The target was a DUF302 domain-containing protein from Mucilaginibacter, with this sequence: METIITIKHRALTIDADFKQFNKKMVSLLGAIGKEDFDLIKSHPEIAQSHLRSLGGFEDLILFGVQEHGALLRLDGQNKNAIQYILGNPLIALQMTRHDVRAALYAPLRILVYETATGQITIEYDLPSTLFGQFGNPEILEIGLLLDQKLEKLVNESVNRSVR

We began with this minibinder: SAQKNRDRESLLSYARSLLTDRLGDPREEILDAFRALGRIADNILGDHPGIEDEFFAELRALARELGLESIAEEAFEERRRQ

Predicted structure:
């Protein structure tokens, strides 16, 4: 069965240095690795306490990056672009415990790329509209909280990156 | 507390599984396992220093049992310097 969903998309172009913005964003985020994920599976009795301590700014954790700029250079294009995969497993659990379909949109994705004029553009789909599709007020409330966390992360990453 | 001692025992069980699975791996992979165990111990046991000290004593004994003592001591020395 196919359905149509409506999402709100945010794009923000700012006068900031690509390298400095991304360095700052990564420095704000917590880290998680394979040993932390293994702990969830093998020793759940201690995993929740451990996960609570991994969050960075706004309890956000970096799961990984896709350096699309590196891929574009394979095609001869000199464009800087990074997709960030970020979130928090315990925040995701607060949604997926009510409806497992929320897992499709957790962790979150942010695209950061350099424009032709040397500015950066930051793009992402608003979590509240992704998570709001399930008709669950508790999930929507968390989606609205995530909207605010992403906005704060972007704003904090700009503060030391503005030219 | 009784809960923190159970947490210590669970973490030691994880440590045994993790290190056993990495026997025969490159030295750097085993070193990374000890680094991860140190971070996890700090997060789970760090608010109970006596229990955390017991964990590291047990981890040293486990490393000796598995023939990994020199790699373990490298990780512990790194951790002390941070």
């Amino acid at each position: 069965m196919e359905t149509i969903i409506t999402i709100k998309h945010r794009a923000l172009t700012i006068d900031a240095d690509f390298k400095q913005f991304n360095k700052k964003m990564v420095s704000l985020l917590g880290a998680i690795g394979k040993e932390d994920f293994d702990l969830i599976k093998s020793h759940p009795e201690i995993a929740q306490s451990h996960l609570r301590s991994l969050g960075g700014f706004e309890d956000l954790i970096l799961f990984g990056v896709q350096e699309h700029g590196a891929l574009l250079r394979l095609d001869g294009q000199n464009k800087n672009a990074i997709q960030y995969i970020l979130g928090n497993p315990l925040i995701a659990l607060q949604m997926t415990r009510h409806d497992v379909r929320a897992a499709l949109y957790a962790p979150l994705r942010i695209l950061v790329y350099e424009t032709a004029t040397g500015q950066i553009t930051i793009e992402y789909d608003l979590p509240s509209t992704l998570f709001g599709q399930f008709g669950n007020p508790e999930i929507l409330e968390i989606g609205l909280l995530l909207d605010q966390k992403l906005e704060k992360l972007v704003n904090e990453s700009v503060n030391r990156s503005v030219r | 507390s009784a809960q923190k001692n159970r947490d210590r025992e669970s973490l030691l069980s994880y440590a045994r599984s993790l290190l056993t699975d990495r026997l025969g791996d490159p030295r750097e992979e085993i070193l990374d396992a000890f680094r991860a165990l140190g971070r996890i111990a700090d997060n789970i046991l760090g608010d109970h220093p006596g229990i955390e000290d017991e964990f590291f004593a047990e981890l040293r004994a486990l490393a000796r049992e598995l023939g990994l003592e020199s790699i373990a001591e490298e990780a512990f020395e790194e951790r002390r310097r941070q």

The site was a mostly helical stretch of the target, running from K34 to L54. It offered charged side chains at K34, E35 and D38, hydrophobic ones at L39 and I46, and two histidines, H43 in a loop and H50 in a helix.

The binder met it with two helices. On the first, D7, S10 and L11 gathered around the target's I46, S13 and Y14 lay against its H43, and L18 and R22 reached its E35. On the second, A36 also touched E35, while I40, N43 and I44 surrounded the target's H50. Every structure here was computed, and every binding outcome is a prediction drawn from those models, with nothing measured.

## Design 1: R22K and D32E

We first look at R22K and D32E, a pair that was predicted to bind more weakly than the starting design. The binder's R22 had rested against the target's E35 and formed a salt bridge with it, while D32, on the second helix, had only grazed that glutamate. The variant could not be placed reliably, so its contacts were unknown.

Both substitutions preserved charge but altered reach. A shorter lysine may have served the salt bridge less well, or a longer glutamate may have brought negative charge closer to E35. The starting design remained the current lead.

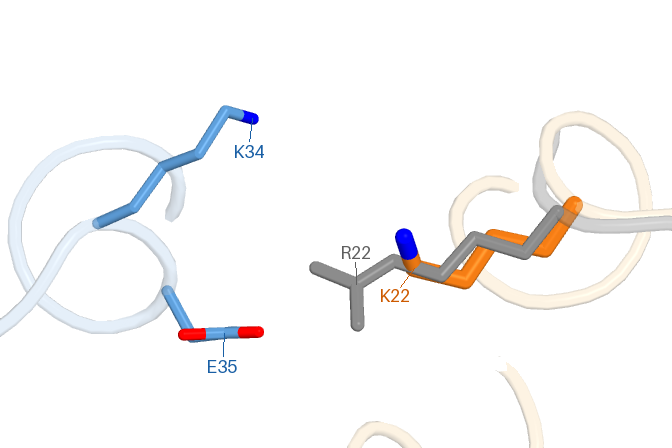
The binder's R22K beside target K34 and E35, with the old side chain in gray, the new one in orange and the target's residues in blue. Only one of the repeated predictions is pictured each time, with dashes for its possible hydrogen bonds; the description keeps to bonds found in a majority of the models.

## Design 2: S13D and I40M

With S13D and I40M, predicted affinity rose sharply. On the first helix, serine 13 had touched the target's H43 and hydrogen-bonded to it; aspartate gave up the packing but kept the bond. On the second helix, isoleucine 40 had leaned only on the target's H50, whereas methionine extended to E35 and L39 as well.

A long, flexible, nonpolar side chain plausibly covered more of this surface, and a carboxylate is a good partner for a histidine that donates a hydrogen bond. Because the substitutions arrived together, neither could claim the gain alone. Both were carried forward in the new lead.

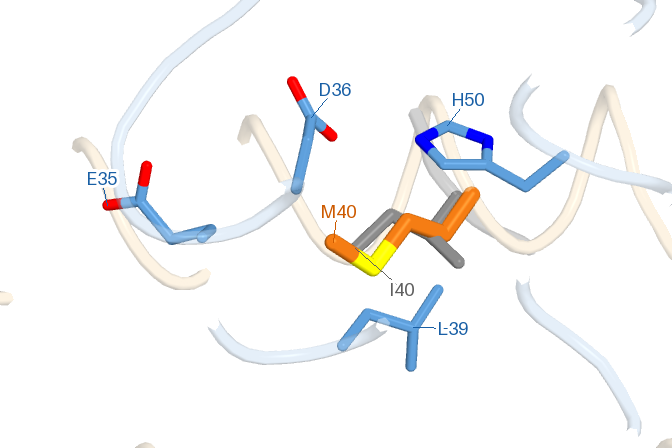
The binder's I40M with target E35, D36, L39 and H50.

## Design 3: Y14R and N43H

Next came Y14R with N43H, and the predicted effect was strongly negative. In the current lead, the binder's Y14 lay across the target's D38, L39 and H43 and hydrogen-bonded to the backbone of E35. The binder's N43 sat against target H50 and S53, with a hydrogen bond to the histidine.

The model gave no dependable arrangement for the variant. Arginine may have been a poor replacement for an aromatic ring over L39, and histidine may not have fitted where the smaller amide did. Either could have caused the loss, and neither was kept.

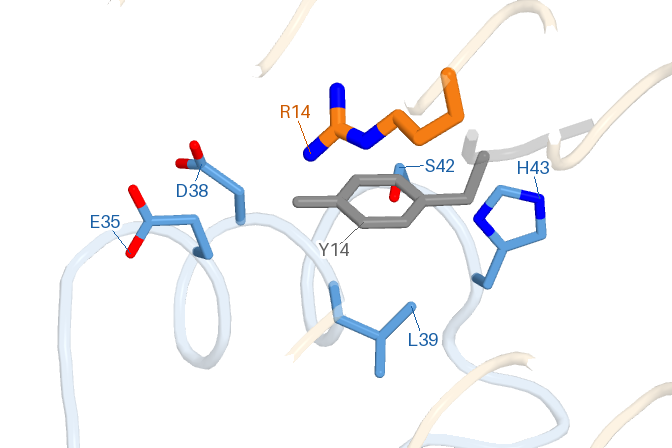
The binder's Y14R among target E35, D38, L39, S42 and H43.

## Design 4: D13L

The single substitution D13L was predicted to bind much more weakly. The binder's aspartate had been hydrogen-bonded to the target's H43, and with leucine there the complex became uncertain. Leucine is similar in shape to aspartate, but its side chain cannot form hydrogen bonds. Since serine had also bonded to H43, the likely lesson was that this position needed a polar partner for the histidine. D13 stayed.

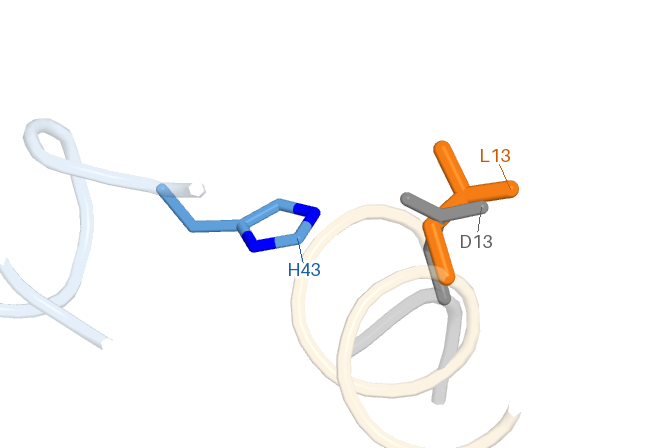
The binder's D13L next to target H43.

## Design 5: N5Q

N5Q left predicted affinity essentially unchanged. Position 5, near the beginning of the binder's first helix, made no lasting contact with the target as either asparagine or glutamine. Lengthening an amide side chain by one carbon outside the interface would be expected to matter little, and the current lead was retained.

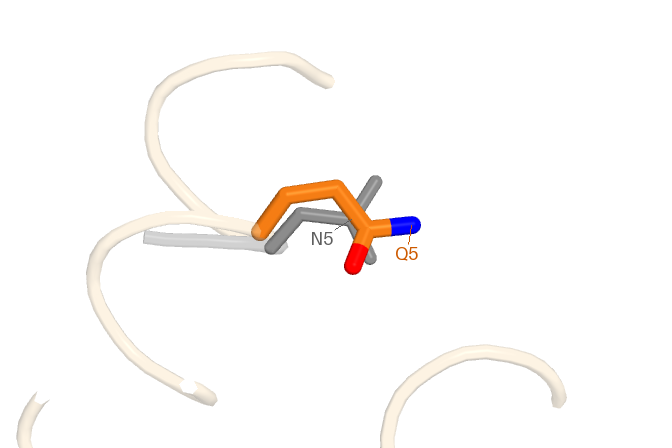
The binder's N5Q, with no target residue near enough to be drawn.

## Design 6: D13G and Y14R

When D13G was combined with Y14R, predicted affinity fell steeply. These neighbours on the binder had both engaged the target's H43, one through a hydrogen bond and the other through its ring, which also covered D38 and L39. No trustworthy binding geometry emerged for the variant.

Glycine removed the bonding side chain and tends to loosen a helix, while arginine put a charge where the ring had been. Y14R had now appeared in two large predicted losses, but always with another substitution, so its own share was unresolved. Both changes were dropped.

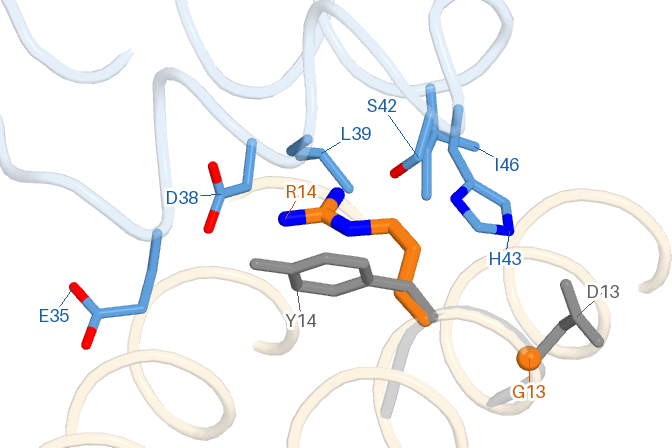
The binder's Y14R and D13G, overlaid on the earlier design's pose, with target E35, D38, L39, S42, H43 and I46.

## Design 7: R39F

For R39F, the predicted effect was large and negative. The binder's R39, on the second helix, had only brushed the target's H50, and the phenylalanine variant had no well-defined position on the target. So faint a contact did not explain so large a loss. The arginine may have contributed through its charge or by supporting the binder's own structure, but that was conjecture. It stayed in the current lead.

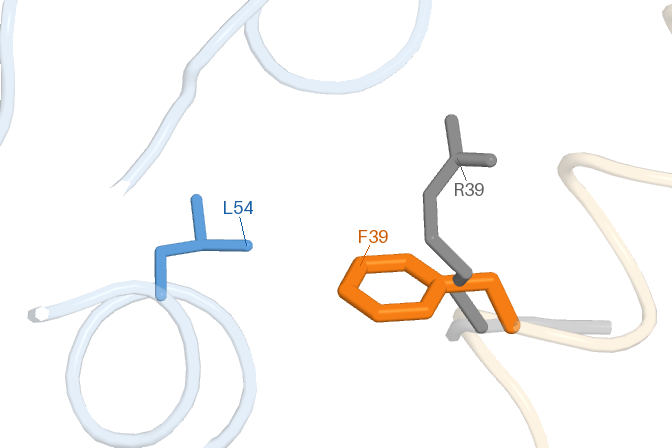
The binder's R39F near target L54.

## Design 8: R22K

On its own, R22K was predicted to bind more weakly than the current lead. Arginine had lain along the target's E35 and made a salt bridge with it; lysine was left with only a glancing touch.

Here we can see why charge alone is an incomplete guide. Arginine reaches farther and presents a broad, flat group to a carboxylate, and that geometry was probably what the interaction required. The result also suggested that R22K had contributed to the loss in design 1. R22 was retained.

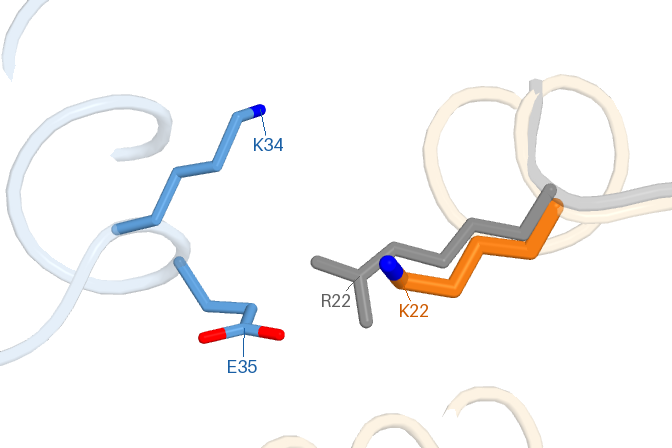
The binder's R22K alongside target K34 and E35.

## Design 9: D32H

Predicted affinity rose with D32H. In the current lead, the aspartate on the binder's second helix had no consistent contact with the target, and the histidine made only a light one, with E35.

That touch seemed too small to be the whole explanation. The substitution also removed a negative charge near the target's glutamate and supplied a potential hydrogen-bond donor, so relief of repulsion was a reasonable inference. The acidic D32E of design 1 would have offered no such relief. H32 joined D13 and M40 in the new lead.

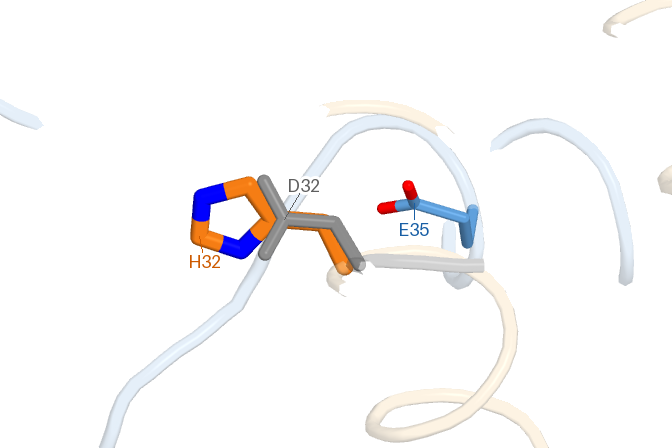
The binder's D32H beside target E35.

## Design 10: D13L

D13L was tried again, now with H32 present, and the predicted effect was strongly negative. As before, it removed the binder's side-chain hydrogen bond to the target's H43, and the model could not settle on a complex. Seeing this in a second background strengthened the case for a polar residue at position 13. The current lead kept its aspartate.

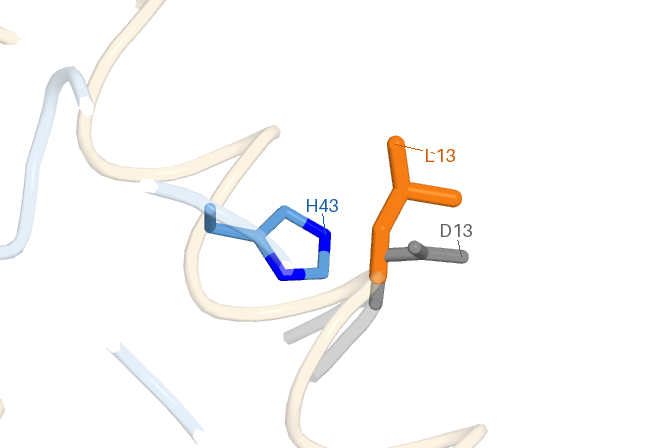
The binder's D13L shown with target H43.

## Design 11: Y14F

The Y14F variant was predicted to bind more tightly. Removing the hydroxyl cost the binder its hydrogen bond to the backbone of the target's E35, yet phenylalanine kept the ring against D38, L39 and H43.

The hydrogen bond was evidently dispensable in the model, although the contacts alone did not account for the gain. A hydroxyl must shed water to enter an interface, and its bond may not have repaid that cost; the plain ring may also have settled more comfortably. F14 was carried forward, making this the current lead.

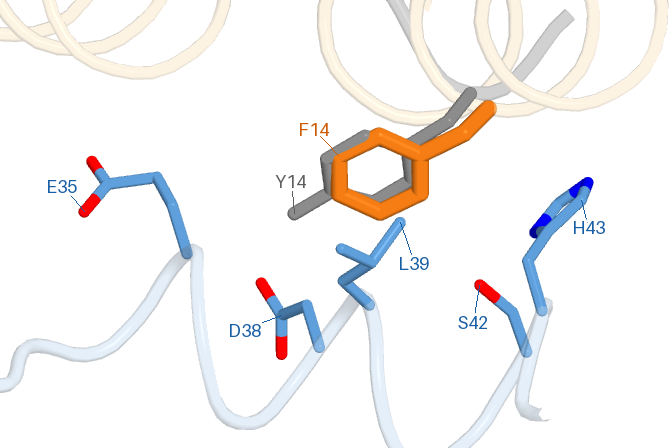
The binder's Y14F among target E35, D38, L39, S42 and H43.

## Design 12: F14M and R22Y

Pairing F14M with R22Y made predicted affinity drop a long way. The binder's F14 had covered target D38, L39 and H43, while R22 had held its salt bridge to E35 despite the nearby positive charge of the target's K34. The variant's placement was too uncertain to read contacts from.

Methionine remained hydrophobic but lacked a flat ring, and tyrosine could not form a salt bridge. The loss fitted a preference for an aromatic residue at 14 and arginine at 22, without separating the two. Neither substitution was adopted.

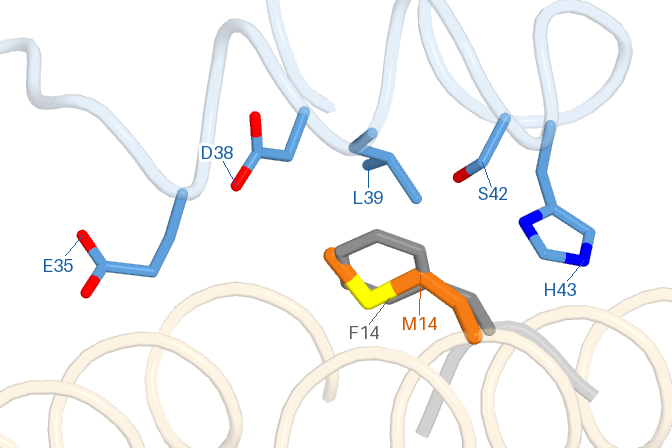
The binder's F14M with target E35, D38, L39, S42 and H43.

## Design 13: N5Q

N5Q returned, this time in the lead carrying F14 and H32, and the predicted effect was neutral. Once more, neither amide engaged the target in any sustained way, so the changes elsewhere had apparently given this binder position no new role. N5 remained.

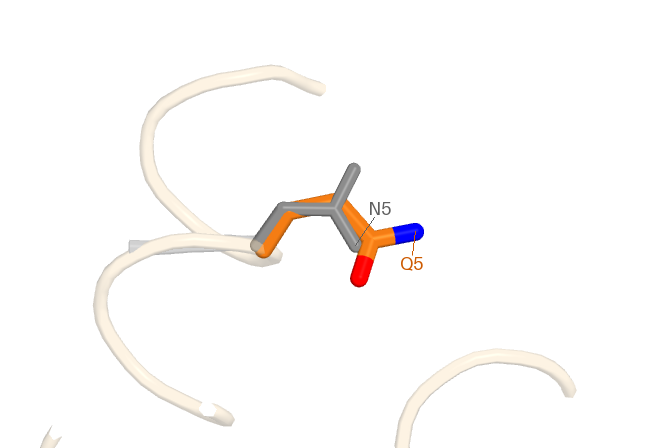
The binder's N5Q, with the target too distant for any of its residues to be drawn.

## Design 14: L11K

With L11K, the binder was predicted to bind far more weakly. Leucine 11, on the first helix, had nestled against the target's I46, and the lysine variant yielded no reliable complex. Two branched hydrocarbon side chains can shield each other from water, whereas lysine carries a charge that is costly to bury. That mismatch probably disrupted this hydrophobic patch, and the current lead kept L11.

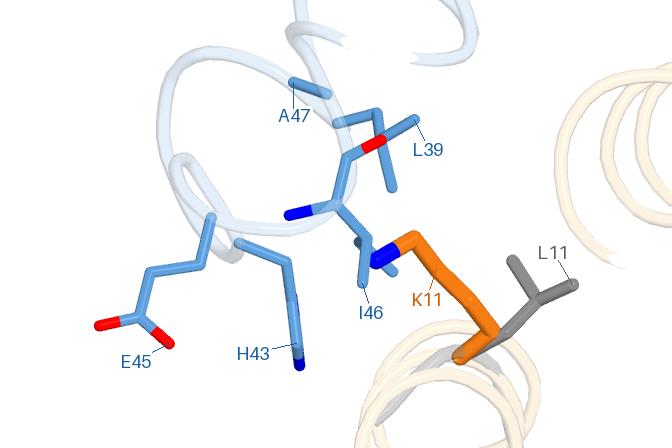
The binder's L11K, overlaid on the earlier design's pose, with target L39, H43, E45, I46 and A47.

## Design 15: N5Q and E9A

Together, N5Q and E9A made no appreciable difference to predicted affinity. Both positions lay on the binder's first helix, and neither held a contact with the target before or after. Even the loss of a negative charge appeared to be tolerated here. With nothing gained, the current lead stood.

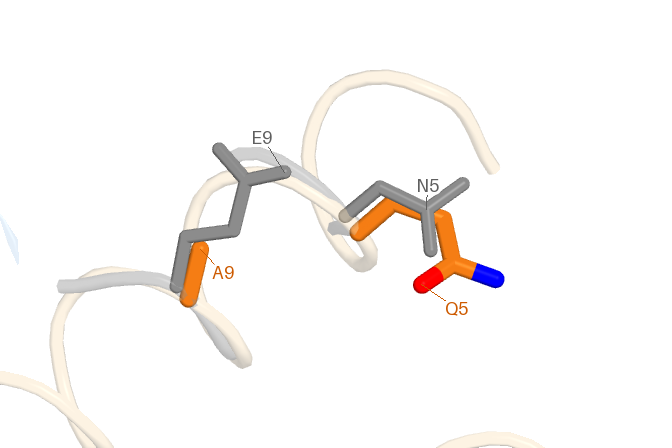
The binder's N5Q and E9A, with no target residue close enough to be drawn.

## What the target asked for

The best design overall was design 11, which carried S13D, Y14F, D32H and I40M and was predicted to bind much more tightly than the start. Its sequence was: SAQKNRDRESLLDFARSLLTDRLGDPREEILHAFRALGRMADNILGDHPGIEDEFFAELRALARELGLESIAEEAFEERRRQ

Its interface was modelled with confidence, and in that complex the binder's H32 formed a hydrogen bond to the target's E35.

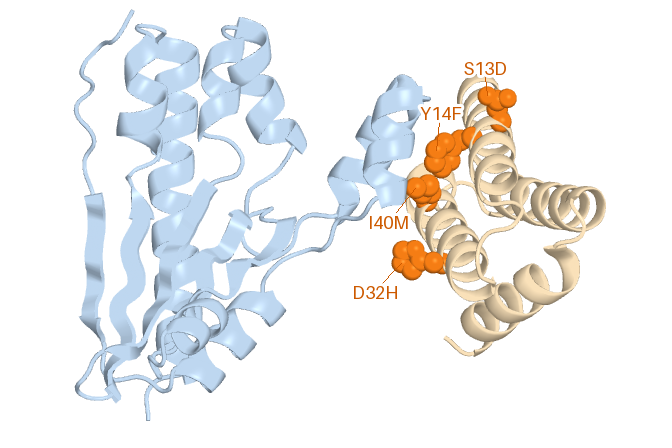
The whole final complex, with the target in pale blue, the binder in pale orange and the side chains that differ from the start as orange spheres.

So what should we take away? The predictions favored a nonpolar centre: leucine at binder position 11 against the target's I46, and phenylalanine at 14 over its D38, L39 and H43. Methionine at 40 spanned target E35, L39 and H50, though its predicted benefit was seen only together with S13D.

Around that centre, they favored a hydrogen-bonding residue such as aspartate at 13 for the target's H43, with arginine at 22 and histidine at 32 for its E35. The binder's D7, S10, L18, A36 and I44 completed the packing but were never varied, and its N43, bonded to target H50, was changed only as part of a pair. Positions 5 and 9 tolerated the substitutions tried.

The predictions argued against lysine at 11 or 22, leucine at 13, an acid at 32 and, for unclear reasons, phenylalanine in place of the binder's R39. On the less direct evidence of paired substitutions, they also argued against giving up the aromatic ring at 14.